Mutating a nanobody against a Crocinitomicaceae single-stranded DNA-binding protein

Target, single-stranded DNA-binding protein: MNTVHNSVNLIGRTGINPVIRTFTNGVKLAKFSLATNETIFDPNGKTIKTQWHNLVAWGKKAELIEKYVKKGQMIAVEGKLINKVLTDLNGKKSKLTQIQVDEILLINQQLKHA

Starting nanobody, numbered sequentially: QVKLEESGGGLVQAGGSLRLSCAASERTLSKRAMAWFRQAPGAEREFVAVILSGSGIAYYADSVKGRFTISRDNAKVTVYLQMNNLKREDTAVYFCAVYLDHVVTLNAEDYRYWGQGTQVTVSS

Backbone model:
């Protein structure tokens, strides 16, 4: 599969500290959210619209996210869209769109003197 | 063993341009974020620019934004820094660095592999 067919790039701020789940085979899953802002101009002025994105990361990436990514952090994310269909106890279906994370840049960390 | 080799530095007049290159010895580094840092005499290393491994998201220090462009050629495992409208305060040794993990920072102490550096000198 060529990654050009499914590629997402976002810059935004995390909404909560990542939530970590560890499965019985030892694999970790990190879940968190990212807010992206868009400025909308119209005849009445400008407004800021916020979109919330569901992010997931697996394995080693989840471990690194647990360690380094905090609530309110400005990050850049490279990943891909994953669409899921969820079925509840009554058989009712709903859709969930997630971004599976491949790489993160932590942006608003202060550069430190060595 | 990972090796990074910078080139393209030199003496240039203010307002001029230079293009730095950094070639990596390991093919697998085409899948890693690559960054430029610089160090002026008597100062600590400071972040200049980083390019992520995927679609090539780039991020710049405020002091170089709009003047510098980072890019990469994954076939050659090489990262570039195009430096335009150079200023005297851009004088420094420029270092290429590679980050091994998928959560990338702007802090020099988090980067494990470094080149030897290439001198950029901007005369007034």
């Amino acid at each position: 599969m060529n990654t050009v067919h499914n590629s997402v790039n976002l810059i935004g701020r995390t909404g909560i500290n990542p939530v970590i789940r560890t499965f019985t085979n030892g694999v970790k899953l990190a879940k968190f959210s990212l807010a992206t802002n868009e400025t909308i101009f119209d005849p009445n002025g400008k407004t800021i619209k916020t979109q919330w994105h569901n992010l997931v990361a697996w394995g080693k990436k989840a471990e690194l996210i647990e360690k380094y990514v905090k609530k309110g952090q400005m990050i850049a994310v490279e990943g891909k869209l994953i669409n899921k269909v969820l079925t509840d106890l009554n058989g009712k279906k709903s859709k969930l769109t997630q971004i599976q994370v491949d790489e993160i840049l932590l942006i608003n960390q202060q550069l430190k003197h060595a | 063993q990972v090796k990074l080799e910078e080139s393209g530095g030199g003496l240039v007049q203010a307002g001029g341009s230079l293009r730095l290159s950094c070639a990596a010895s390991e093919r697998t580094l085409s899948k890693r974020a690559m960054a430029w840092f610089r160090q002026a005499p008597g100062a600590e290393r400071e972040f200049v620019a980083v390019i992520l491994s995927g679609s090539g998201i780039a991020y710049y220090a405020d002091s170089v934004k709009g003047r510098f462009t980072i890019s990469r050629d994954n076939a050659k495992v090489t990262v570039y820094l195009q430096m335009n409208n150079l200023k005297r305060e851009d004088t420094a040794v420029y270092f290429c660095a590679v980050y091994l993990d998928h959560v990338v920072t702007l802090n020099a102490e988090d980067y494990r592999y470094w080149g030897q550096g290439t001198q950029v000198t901007v005369s007034s």

Every structure and verdict here came from computation, and no affinity was measured.

1. The first mutant combined I57V and D101E. The binder's CDR2 Ile57 lay against target Asn9, Ala76 and Glu78, and CDR3 Asp101 against target Leu64. The pair appeared inconsequential for predicted binding, so the starting design remained the running best. Val57 traded Ala76 for Ile11 and kept its backbone hydrogen bond to Glu78, while Glu101 only grazed the target.

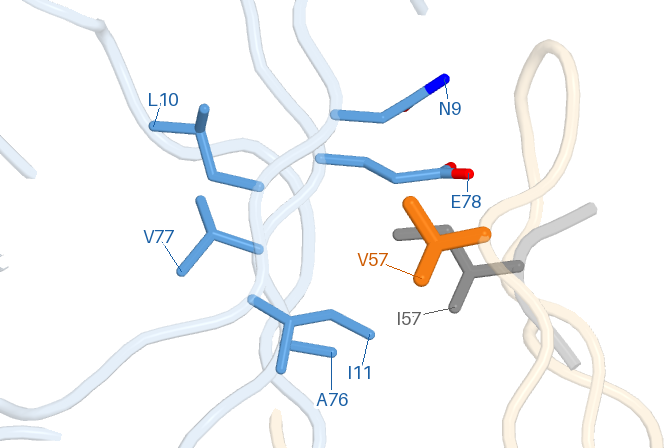
I57V near target Asn9, Ile11, Ala76 and Glu78, with the old side chain gray, the new one orange and target residues blue. Dashes in these pictures mark polar contacts in a single prediction; the description keeps to bonds found in a majority of the models.

2. Next came L52M, Y59F and T105I. Binder Leu52 touched target Glu78, Glu103 and Leu105, Tyr59 covered target Leu105 and Ile107, and Thr105 made only glancing contact. Predicted binding verdict: worsened. Met52 and Ile105 found extra partners, but Phe59 lost Leu105, and binder residues 56 and 57 lost their backbone bonds to Glu78. The added packing probably did not make up for those bonds.

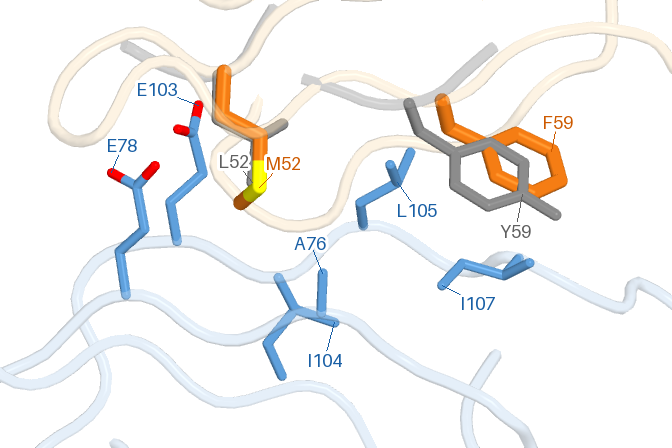
L52M and Y59F near target Glu78, Glu103, Leu105 and Ile107.

3. A33H, I57N and Y59I changed binder Ala33, which brushed target Glu103, along with the packing residues Ile57 and Tyr59. My call from the prediction: far worse. No reliable pose emerged. A polar residue at 57 and the missing ring at 59 may have weakened nonpolar packing.

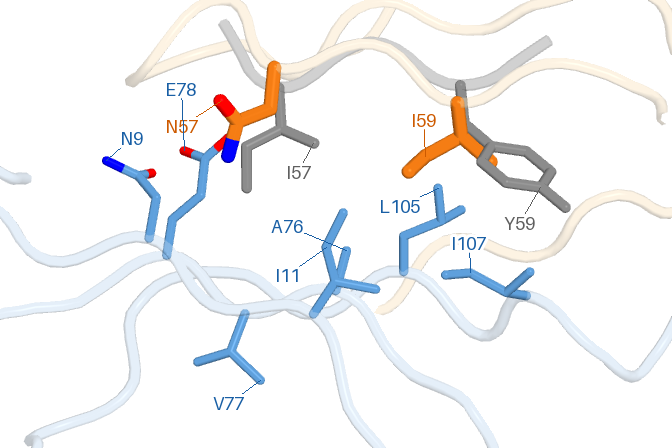
I57N and Y59I near target Asn9, Ala76, Glu78, Leu105 and Ile107.

4. V50P, L52I and Y59I replaced three CDR2 residues that all rested on target Leu105. I'd call this mutant a heavy loser for predicted binding. The complex could not be modelled with confidence. Proline may have distorted the binder's strand, and the branched isoleucines may have fitted Leu105 poorly.

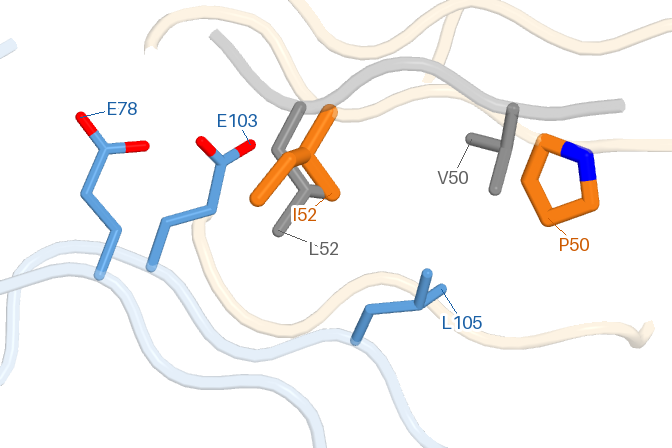
L52I and V50P near target Glu78, Glu103 and Leu105.

5. This mutant carried G54N, I57F and L106F. Binder Gly54 and Ile57 made backbone hydrogen bonds to target Glu78, and CDR3 Leu106 leaned on target Ile107. With these mutations, predicted affinity fell. There was no dependable pose to inspect, though three larger side chains could have crowded the interface.

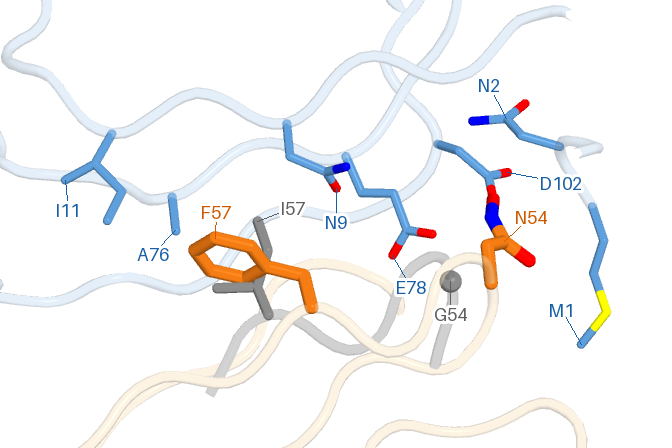
I57F and G54N near target Asn9, Ala76, Glu78 and Asp102.

6. D101E, H102S and N107Y all lay in CDR3. Binder Asp101 touched target Leu64, and Asn107 skimmed Gln109 and Gln110. Binder His102 contacted Lys61 and hydrogen-bonded to the backbones of Asp102 and Ile104. The computed verdict was beneficial, making this the running best. Glu101 kept Leu64, Ser102 gave up only the Asp102 bond, and Tyr107 settled against target Gln109 and Lys112. The ring's broader surface may have helped, but its contribution was not isolated.

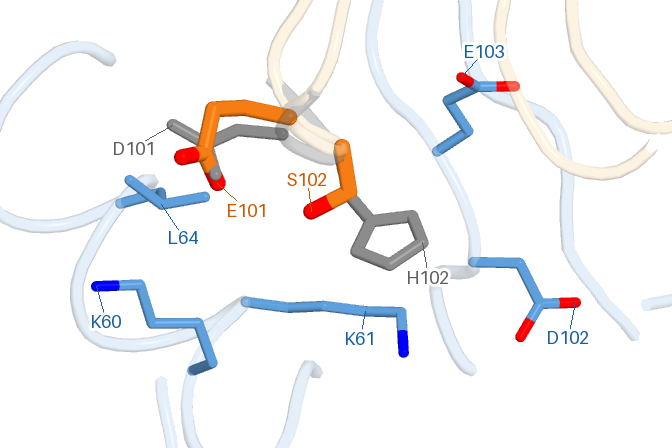
H102S and D101E near target Lys61, Leu64 and Asp102.

7. L29A and V104A shortened two binder side chains. CDR1 Leu29 had no lasting target contact, while Val104 touched target Glu103 and Leu105 and paired, backbone to backbone, with Ile104 and Leu106. The mutations appeared beneficial to predicted binding and were carried forward. Ala29 still made no steady contact, and Ala104 kept only the backbone bonds. Binder Tyr99 and Thr105 now reached target Leu111, with Thr105 also meeting Leu106, although Tyr107 left Lys112. Less bulk at 104 perhaps let CDR3 seat better.

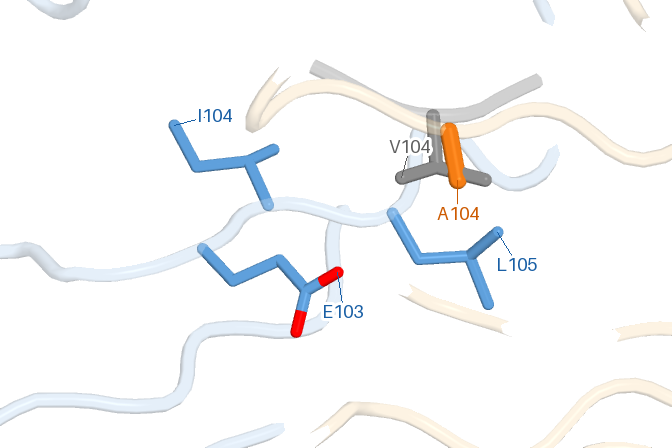
V104A near target Glu103, Ile104 and Leu105.

8. S53R and L106F followed. Binder Ser53 hydrogen-bonded to target Glu103 through both backbone and side chain, and binder Leu106 sat against target Leu105 and Ile107. Predicted binding verdict: sharply worsened, with no trustworthy pose. Arginine might seem a natural partner for glutamate, but it may have been too long here. Phe106, also present in the other poorly resolved mutant that changed this position, was equally suspect.

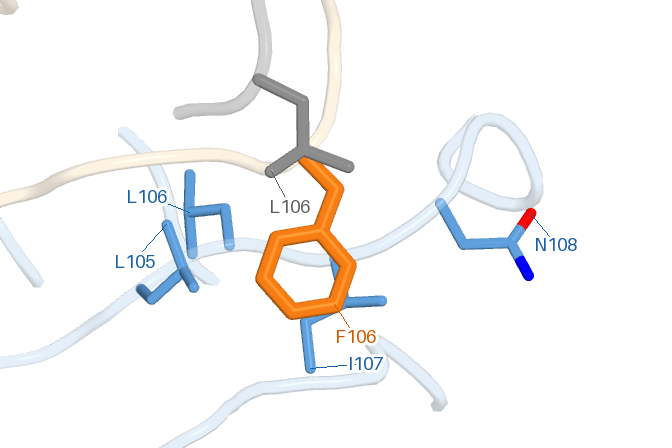
L106F near target Leu105 and Ile107.

9. Here the mutations were R32H, I57V and the reversion A104V. Binder Arg32 just reached target Glu103, Ile57 touched Asn9, Ala76, Val77 and Glu78, and Ala104 bonded through its backbone. The computed call: far worse. His32 stayed marginal, and Val57 lost Ala76, Val77 and its bond to Glu78. Val104 regained its packing, but binder Tyr99 and Thr105 came off target Leu111, again suggesting that valine hindered the seating of CDR3.

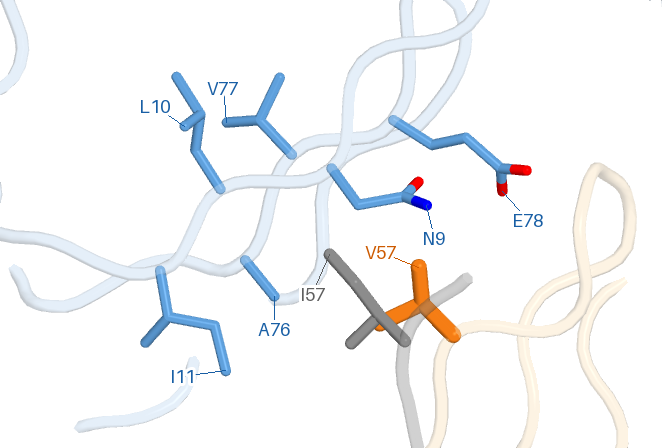
I57V near target Asn9, Ala76, Val77 and Glu78.

10. R32H and I57V returned with S55G, changing a binder serine whose backbone bonded to target Glu78. I'd call this a winner for predicted binding, and it became the running best. Gly55 and Val57 both held their bonds to Glu78, and His32 remained peripheral. Glycine's flexibility may have eased the turn around that carboxylate. The contrast with the previous mutant pointed to Ala104, Gly55 or both.

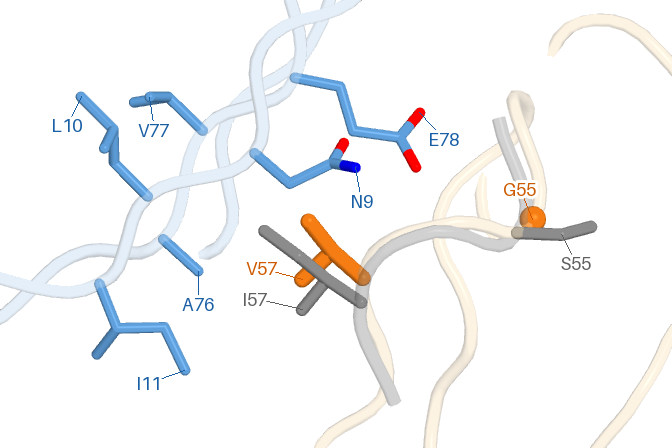
I57V and S55G near target Asn9 and Glu78.

11. L52A and S102D removed the binder leucine spanning target Glu78, Glu103 and Leu105, and the serine beside target Lys61 and Ile104. Predicted affinity dropped steeply, and the pose shifted. Ala52 lost Glu78, the new aspartate's backbone paired with target Leu106 instead of Ile104, and binder glycines 54 to 56 took over Glu103 from Ala33 and Ser53. Lost bulk, or a new charge near the target's acidic residues, could have pushed the binder out of register.

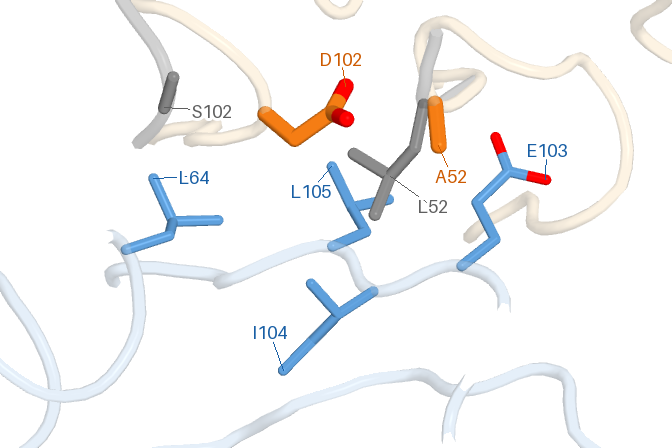
L52A and S102D near target Glu103, Ile104 and Leu105, with the old binder laid onto the new pose.

12. The next mutant had G54K, Y99F and D110N. Binder Gly54 bonded to target Glu78, Tyr99 touched Leu111 and His113, and Asp110 lay against Gln110 and Leu111, hydrogen-bonding to the latter's backbone. The computed verdict was detrimental. Lys54 added a salt bridge to target Asp102, but Phe99 lost His113 and Asn110 lost Gln110. A looser hold on the target's tail may have outweighed the new charge pair.

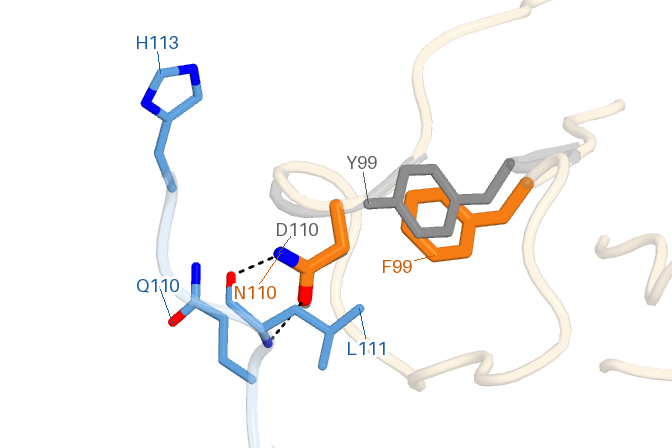
D110N and Y99F near target Gln110, Leu111 and His113.

13. T105D and D110E altered two CDR3 residues that touched target Leu111, with Thr105 also contacting target Leu106. They appeared strongly detrimental to predicted binding. Asp105 scarcely met the target, and Glu110 moved to His113, giving up the bond to Leu111. A charge probably suited the leucine surface poorly, and glutamate may have overshot aspartate's partner.

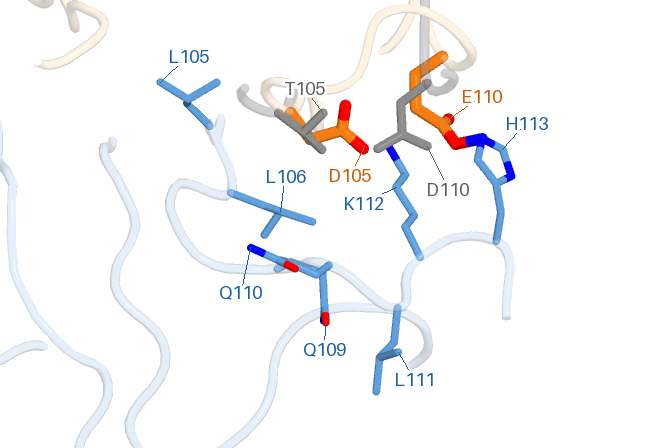
T105D and D110E near target Leu106, Leu111 and His113.

14. G54N, S102H and D110R changed binder contacts with target Glu78, Lys61 and Leu111, respectively. Predicted binding verdict: greatly worsened. Asn54 added a hydrogen bond to Glu78, and His102 kept serine's contacts. However, Arg110 swung to target Tyr68, and binder Tyr99 and Thr105 also left Leu111. Releasing that leucine was the likeliest cost.

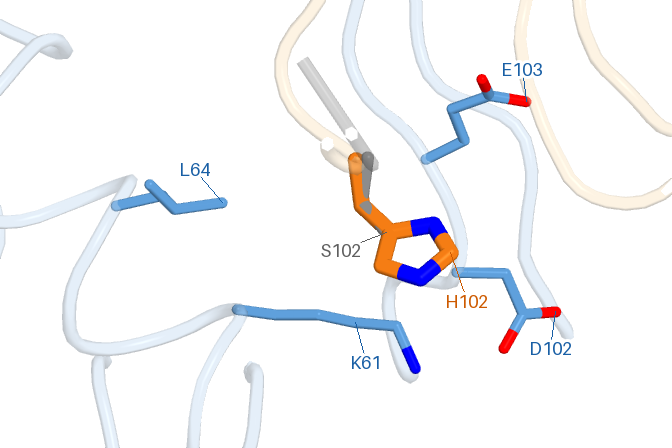
S102H near target Lys61, Leu64, Asp102 and Glu103.

15. S53Y and E109R replaced the binder serine bonded to target Glu103 and a CDR3 glutamate that grazed target Gln110. The predicted call: worse. Tyr53 reached target Met1 and kept the backbone bond to Glu103 but lost the side-chain one, while Arg109 stayed marginal. Serine's short reach probably placed its hydroxyl better.

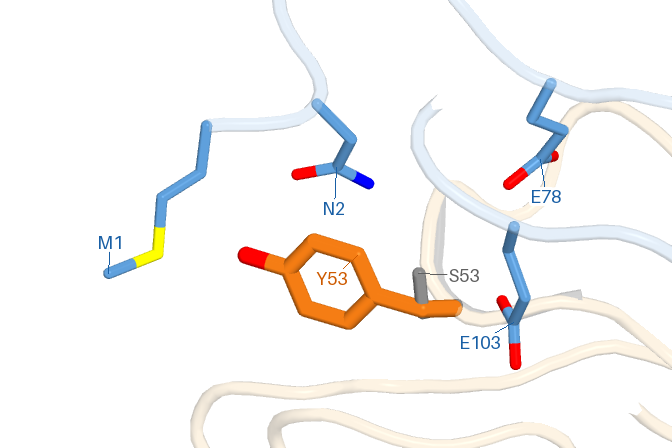
S53Y near target Met1 and Glu103.

16. L52Y, G54L and Y59G reworked CDR2, where Leu52 and Tyr59 covered target Leu105 and Gly54 bonded to Glu78. I'd call this a major loser for predicted binding. No convincing pose was found. Crowding at 52 and 54, with a gap at 59, could explain that.

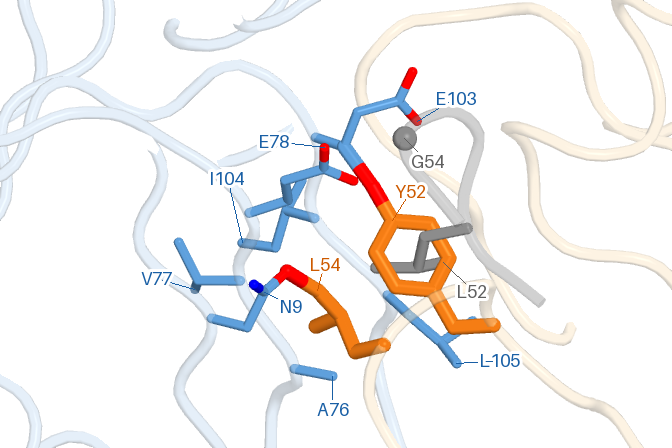
L52Y and G54L near target Glu78, Glu103 and Leu105.

The overall best was mutant 10, carrying L29A, R32H, S55G, I57V, D101E, H102S, V104A and N107Y. It had a confidently modelled interface and far better predicted binding than the start.

Final nanobody: QVKLEESGGGLVQAGGSLRLSCAASERTASKHAMAWFRQAPGAEREFVAVILSGGGVAYYADSVKGRFTISRDNAKVTVYLQMNNLKREDTAVYFCAVYLESVATLYAEDYRYWGQGTQVTVSS

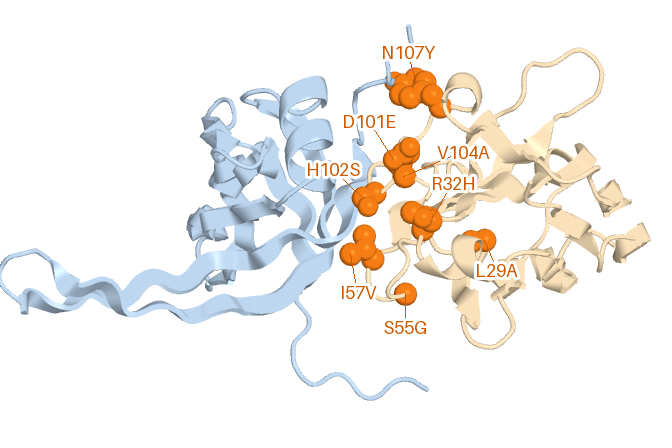
The final complex, with the target pale blue, the binder pale orange and the changed side chains as orange spheres.

Most mutations were tested in groups, so individual preferences remained tentative. In CDR2, the predictions favored a compact turn, with glycines at 54 to 56 and Val57 offering their backbone to target Glu78, and Ser53 bonding to Glu103. Binder Val50, Leu52, Tyr59 and Leu106 supplied nonpolar cover for target Leu105, with the last two also reaching Ile107.

In CDR3, they favored small residues, Ser102 and Ala104, pairing with the backbone of target Ile104 and Leu106, with Val103 against Leu64 and Leu106. Binder Tyr99, uncharged Thr105 and short, acidic Asp110 held target Leu111, while Tyr107 lay on Gln109 and Gln110.

The predictions argued against extra bulk at binder positions 53, 54, 104 and 106, aspartate at 102 or 105, and replacing Leu52, Tyr59 or Asp110. New contacts generally did not pay when they came with lost bonds to Glu78 or Glu103, or a lost hold on Leu111.